# Fitting a nanobody to an acylphosphatase

A phenylalanine in a loop marks this site on a Chitinophagaceae acylphosphatase, with several arginines and the end of a strand nearby. Nothing here has been tested at the bench: structures and binding effects alike are computed predictions.

Target sequence: MPTQEWTISGRVQGVFYRASARQKAETLGLTGWVKNLPDGSVRLRATGPDGALAAMEAWCKVGPPGARVTEMQAQMLPEEQFDGFQIIR

Starting nanobody: QVQLVESGGGLVQTGDSLRLSCAASGRGANIEESGWFRQAPGKERELVAAIPWFGDPQYYADFAKGRFTISRDNAKNMLYLRMSSLKPEDTAVYYCAATFESSPGDGEELETYWGQGTQVTVSS

Folding the sequences together gives this model.
């Protein structure tokens, strides 16, 4: 199954973006991780079916109600396997 | 083991003020983010306000601006929400939440913990 990565910029840290992203990813059956980056952005990497990845991408552009997403970069990565979906440092 | 326990809810009238409290037990430090959510009947849970471990509040929902204040006492592991000028539409179950390490000594994985909720009812 494909692996995709997103880097989300804006007011996205300190508003429970990572917790909300984990919940969404689990609902979509995605595995991977999400973390805060030192520059204030959030990075999310997920493995799963194309349809679930497309739904995750659509969610990431919006985020939880407290977030204000201003930019998002996406890239395909070589396939990577994960155990569940985690918030990491 | 982490537990978050809310208190301070109740039945009040339009225009009243109320202070919600959230006690954290089982861990003393390194909360990365904390906040208050609310869930009204038939609605999804929504973020009310958020505050980092150190520094000023990061977020207030539009309905909360000018009326609600989030604060924290790190020495007591307490999170507060002071609500003023309450309206019937503020009626909801209020939950505190916090994100920090899922295991002691392992700083790699984090978890978000939720309280059981405290009911706030505002009559007209």
């Amino acid at each position: 199954m494909p692996t995709q990565e997103w880097t989300i910029s804006g007011r996205v840290q300190g508003v429970f973006y990572r917790a909300s992203a984990r919940q969404k990813a689990e609902t979509l059956g995605l595995t991977g991780w999400v973390k805060n980056l030192p520059d204030g952005s959030v990075r999310l990497r997920a493995t799963g079916p194309d349809g679930a990845l497309a739904a995750m991408e659509a969610w990431c552009k919006v985020g939880p109600p407290g977030a204000r997403v201003t930019e998002m970069q996406a890239q395909m990565l070589p396939e990577e396997q994960f155990d569940g979906f985690q918030i990491i440092r | 083991q982490v537990q978050l326990v809310e208190s301070g809810g109740g039945l009040v009238q339009t225009g009243d003020s109320l202070r919600l409290s959230c006690a954290a037990s089982g861990r003393g430090a390194n909360i990365e983010e904390s906040g208050w959510f609310r869930q009204a009947p038939g609605k999804e849970r929504e973020l009310v306000a958020a505050i980092p471990w150190f520094g000023d509040p990061q977020y207030y929902a539009d309905f909360a601006k000018g009326r609600f204040t989030i604060s924290r006492d790190n020495a007591k592991n307490m999170l507060y929400l002071r609500m003023s000028s309450l309206k019937p539409e503020d009626t909801a179950v209020y939950y505190c939440a916090a994100t920090f390490e899922s295991s002691p000594g392992d700083g790699e994985e984090l978890e978000t913990y939720w309280g059981q909720g405290t009911q706030v009812t505002v009559s007209s």

Numbering is sequential along each chain, not by antibody convention, and that phenylalanine is target F16. Every trial mutates the template, meaning the best nanobody so far.

## Y to H at position 59, T to I at position 112

Y59 in CDR2 rests on target R11, V15 and G66, and T112 in CDR3 on target F16 and A19. What happens when both change?

Computed binding goes down sharply. H59 loses G66, I112 trades F16 for target I87, and the salt bridge from binder E111 to target R22 disappears. Either mutation could be responsible.

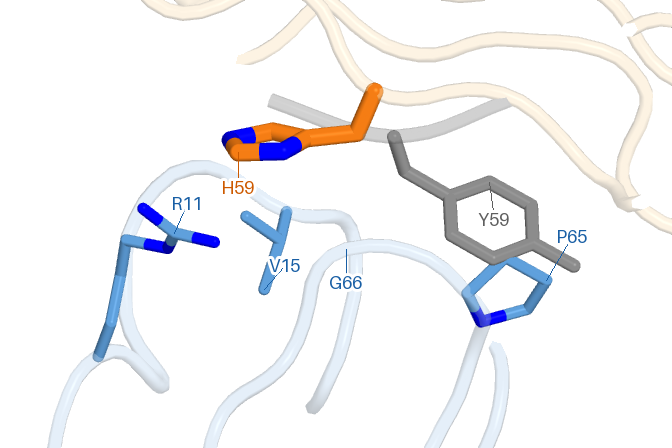
Y to H at position 59 near target R11, V15 and G66, with the old binder overlaid on the new pose (old side chain gray, new orange, target blue). The close-ups each come from a single predicted structure, whose polar contacts are dashed; the text goes by what most predictions agree on, which may be fewer bonds.

## E to T at position 33, G to S at position 35

In CDR1, E33 touches target F16, hydrogen-bonds to its backbone and pairs with target R18, while G35 grazes F16. How do two small hydroxyl side chains compare?

Predicted affinity is far lower, and no reliable pose emerges. Threonine may lack the reach and charge needed, though serine could also contribute.

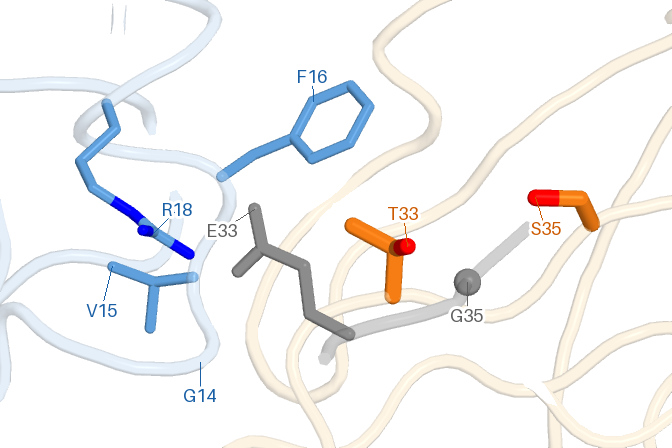
E to T at position 33 and G to S at position 35, near target F16 and R18.

## S to L at position 34, E to R at position 108

S34 only brushes target F16, and E108 in CDR3 bonds backbone to backbone with target R89. Do added bulk and reversed charge matter?

Computed binding holds level, so the template stays. Both contacts persist, and the backbone of binder N30 also bonds to R89. A main-chain bond probably depends little on side-chain charge.

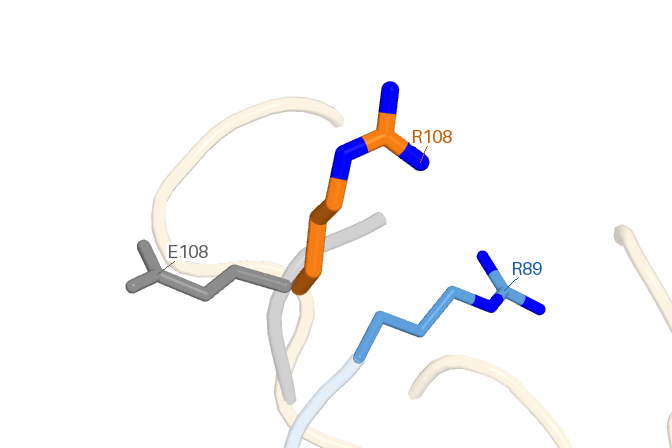
E to R at position 108, beside target R89.

## T to S at position 99, E to L at position 101

In CDR3, T99 skims target F16 and R18, and E101 forms a salt bridge with target R89. What do serine and leucine bring?

The modelled interaction gets much weaker. S99 skims only F16, L101 lies against R89 without pairing charges, and binder T112 leaves target A19. The lost bridge may matter in this template, but its effect is not isolated.

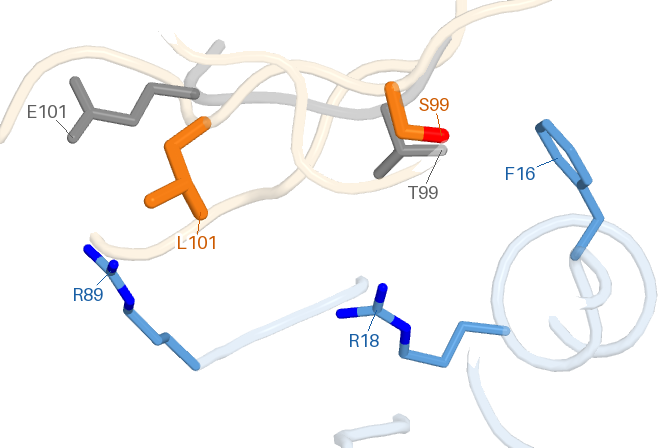
T to S at position 99 and E to L at position 101, near target F16, R18 and R89.

## Y to D at position 59, G to Y at position 107

Y59 covers target R11, V15 and G66, while the G107 backbone bonds to target R89. How do an acid and a ring fare here?

They are expected to hurt badly. D59 forms a salt bridge with R11 but gives up V15 and G66, and Y107 leans on R89 without the hydrogen bond. The gains apparently fail to cover the losses.

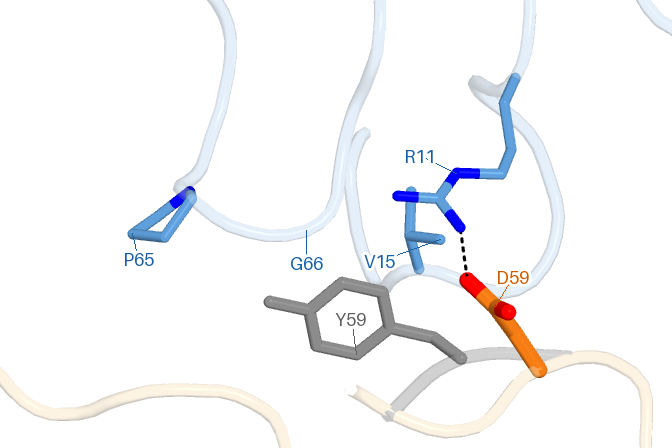
Y to D at position 59, near target R11, V15 and G66.

## E to Q at position 33, E to P at position 108

E33 holds target F16 and R18, and E108 meets the backbone of target R89. What follows from replacing both acids?

Computed binding goes down steeply, leaving no trustworthy pose. Both mutations are plausible causes: glutamine cannot form a salt bridge, and proline has no backbone NH to donate.

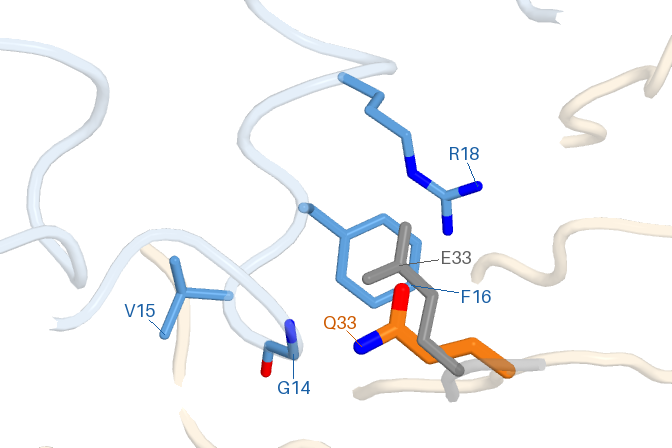
E to Q at position 33, near target F16 and R18.

## T to L at position 99, E to L at position 109

T99 hardly reaches target F16 and R18, and E109 sits against target Q86. What do two leucines do?

Predicted affinity is higher, and this becomes the template. L99 reaches target I87, L109 keeps Q86, and binder Q58 meets target G14, although binder L110 and T112 lose target R89 and F16, respectively. Nonpolar packing along the strand may explain the pair's benefit.

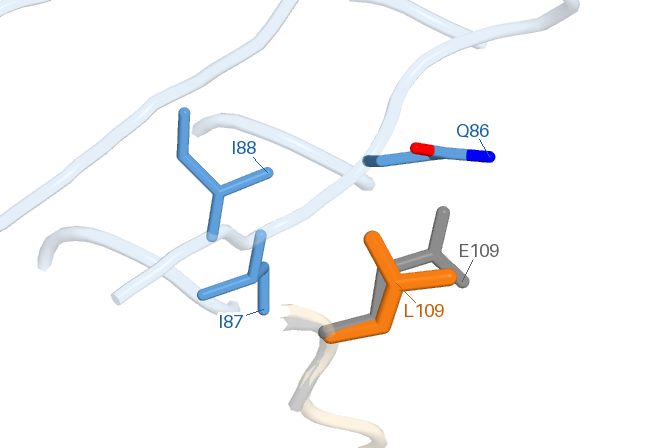
E to L at position 109, beside target Q86, I87 and I88.

## Y to D at position 59, L to V at position 109

Y59 now rests on target G66, and L109 on target Q86. Do shorter side chains suit these places?

The modelled interaction gets weaker. D59 pairs with target R11 and touches target V15, and V109 retains Q86, but binder L99 and T112 lose target I87 and A19, respectively. Looser CDR3 packing may outweigh the new bridge.

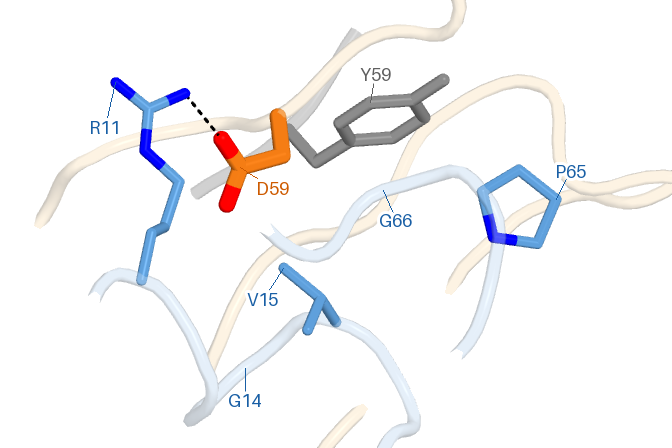
Y to D at position 59, near target R11, V15 and G66.

## S to D at position 34, G to N at position 107

S34 and G107 make only glancing contact with target F16 and R89, respectively. Do larger polar residues make a difference?

Predicted affinity is about the same, and neither is kept. D34 remains marginal, the N107 backbone bonds to R89, and binder L110 regains R89. These contacts do not explain the flat result.

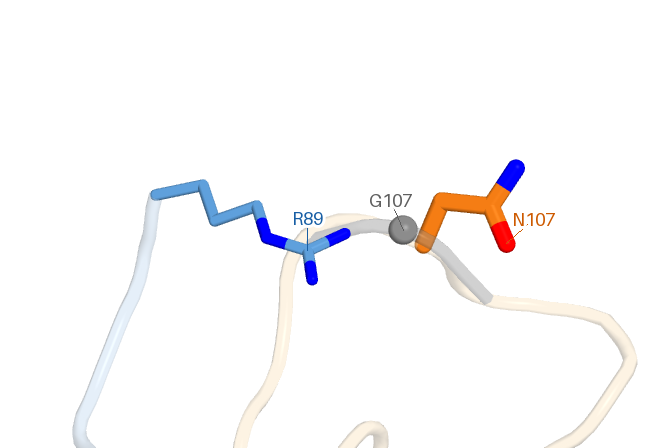
G to N at position 107, beside target R89.

## E to R at position 33, S to M at position 34

E33 now bonds to the backbones of target G14 and F16 and pairs with target R18, while S34 grazes F16. How are two longer side chains received?

They are expected to hurt greatly, and the binder cannot be placed with confidence. Repulsion between the new arginine and R18 is a likely contributor.

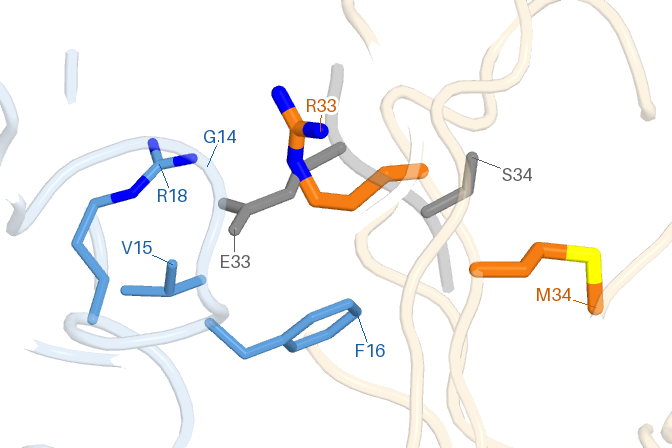
E to R at position 33 and S to M at position 34, near target G14, F16 and R18.

## A to Y at position 97, E to Y at position 111

In CDR3, A97 adjoins target F16, and E111 pairs with R22 on the target helix. What comes of two tyrosines?

Computed binding goes down a long way. Y97 still touches F16, which gains binder W114 but loses binder A50, and Y111 finds no lasting partner. The missing salt bridge or crowding around F16 could be to blame.

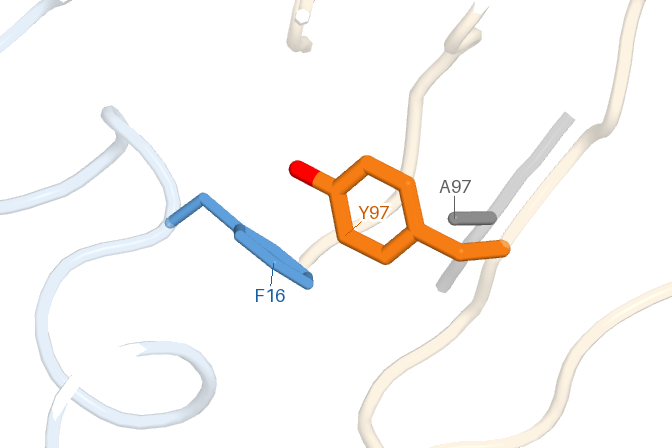
A to Y at position 97, beside target F16.

## G to P at position 107, T to L at position 112

G107 brushes target R89, and T112 touches target A19. Where do proline and leucine take the design?

The modelled interaction gets stronger, and both enter the template. L112 spans target F16 and A19, while P107 has no stable contact. Binder L47 gains F16 and L110 gains R89, though L99 leaves target I87. Leucine may fill the space better, or proline may stiffen CDR3.

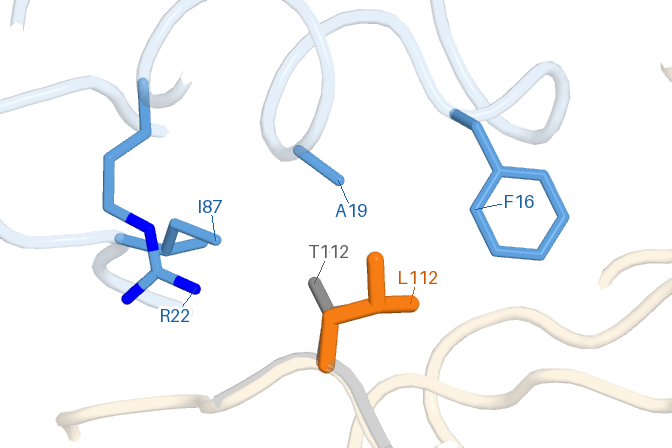
T to L at position 112, near target F16 and A19.

## E to L at position 33, L to W at position 112

E33 ties together target G14, F16 and R18, and L112 covers target F16 and A19. What does more hydrophobic bulk do?

Predicted affinity is much lower, with no dependable pose. Leucine cannot reproduce the acid's polar bonds, and tryptophan may be too large.

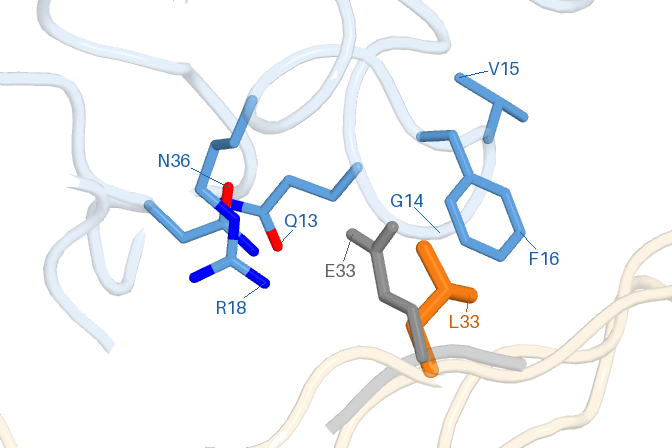
E to L at position 33 near target G14, F16 and R18, with the variant overlaid on the earlier pose.

## E to R at position 33, L to F at position 109

E33 engages target G14, F16 and R18, while L109 lies on target Q86. How does arginine fare with phenylalanine as its companion?

Computed binding goes down. R33 touches G14 and F16 without the hydrogen bonds and sits close to R18, probably repelling it. F109 shifts to target I88, and F16 exchanges binder A97 for L99.

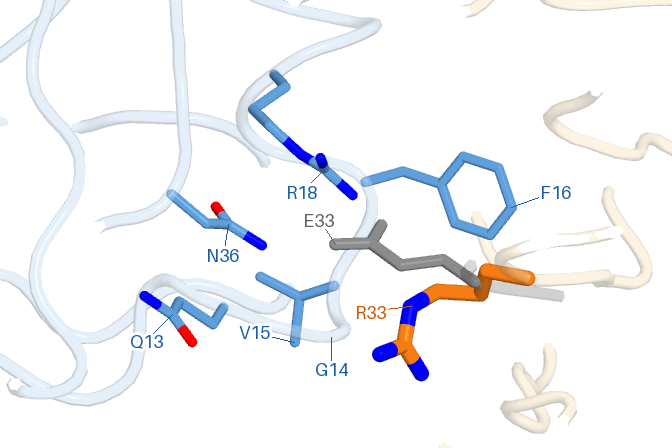
E to R at position 33, near target G14, F16 and R18.

## A to P at position 50, L to Y at position 110

A50 in CDR2 borders target F16, and L110 contacts target I87 and R89, bonding to the I87 backbone. What do two rings change?

The modelled interaction is essentially unchanged, and the template stands. P50 adds target V15, and Y110 adds target I88 while keeping the backbone bond, but binder Q58 loses target G14. The pair seems tolerated because both positions retain their original contacts.

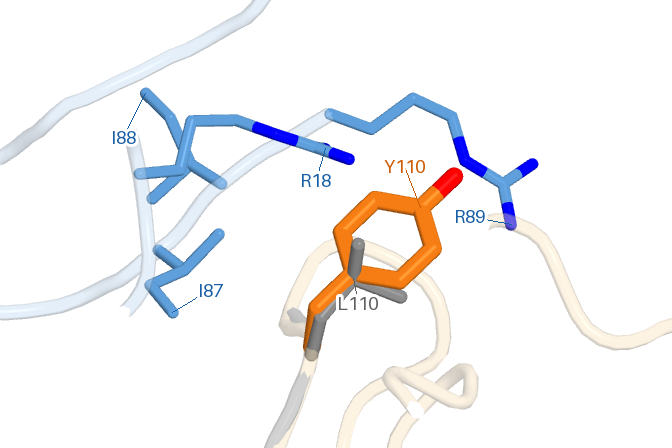
L to Y at position 110, beside target I87, I88 and R89.

## Y to S at position 59, L to W at position 112

Y59 now lies over target P65 and G66, and L112 against target F16 and A19. What if one shrinks and the other grows?

This is expected to hurt severely. S59 keeps only G66, binder Q58 leaves target G14, and W112 retains both partners. Every trial replacing Y59 fares worse, suggesting that tyrosine's broad ring matters, though none changes it alone.

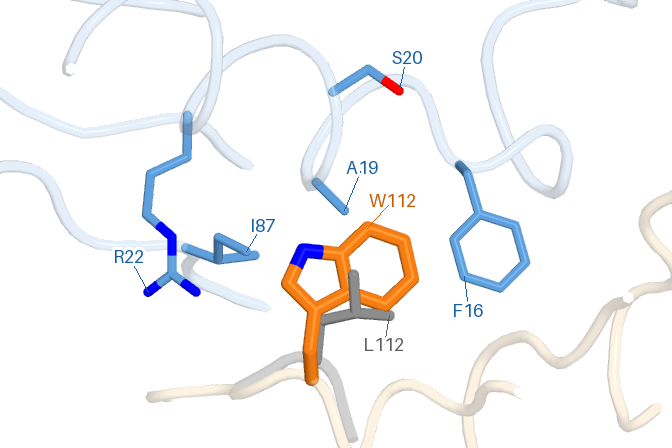
L to W at position 112, near target F16 and A19.

## E to D at position 32, E to P at position 101

E32 in CDR1 pairs with target R18, while E101 no longer has a steady partner. What results from a shorter acid and a proline?

Computed binding goes up, and both are kept. D32 bridges target R18 and R89, P101 grazes R89, binder W53 settles against R89, and L99 regains target I87. The shorter acid may sit better between the arginines, and proline may steady CDR3.

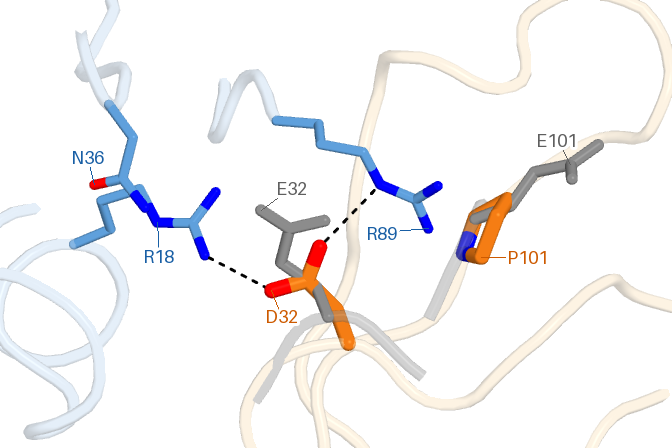
E to D at position 32 and E to P at position 101, near target R18, N36 and R89.

## What this target wants

That last design is the best overall, with predicted affinity far higher than at the start and a confidently modelled interface. It carries D32, L99, P101, P107, L109 and L112, which arrive in pairs and so share the credit.

Final nanobody: QVQLVESGGGLVQTGDSLRLSCAASGRGANIDESGWFRQAPGKERELVAAIPWFGDPQYYADFAKGRFTISRDNAKNMLYLRMSSLKPEDTAVYYCAALFPSSPGDPELLELYWGQGTQVTVSS

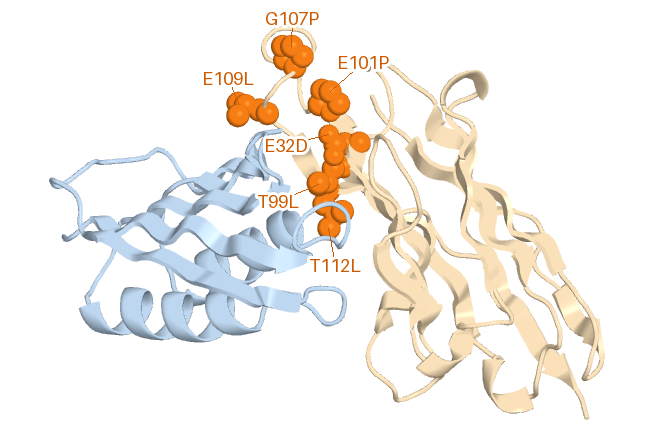
The final complex, with the target pale blue, the binder pale orange and side chains that differ from the start as orange spheres.

The predictions favor a nonpolar pocket around target F16, built from binder F37, L47, A50, A97 and L112. They favor acids facing the target's arginines: D32 for R18 and R89, E111 for R22, and especially E33, which holds both R18 and the loop backbone. Along target Q86 to R89, they favor backbone bonds from binder positions 108 and 110, with leucines at 99 and 109 and leucine or tyrosine at 110. Binder Y59 is the preferred cover for target P65 and G66, and prolines suit the peripheral binder positions 101 and 107.

As far as paired mutations can show, the predictions argue against removing the acid at 33 or 111, replacing Y59 even to gain a salt bridge, putting proline at 108, or placing large aromatics at 97 or 112.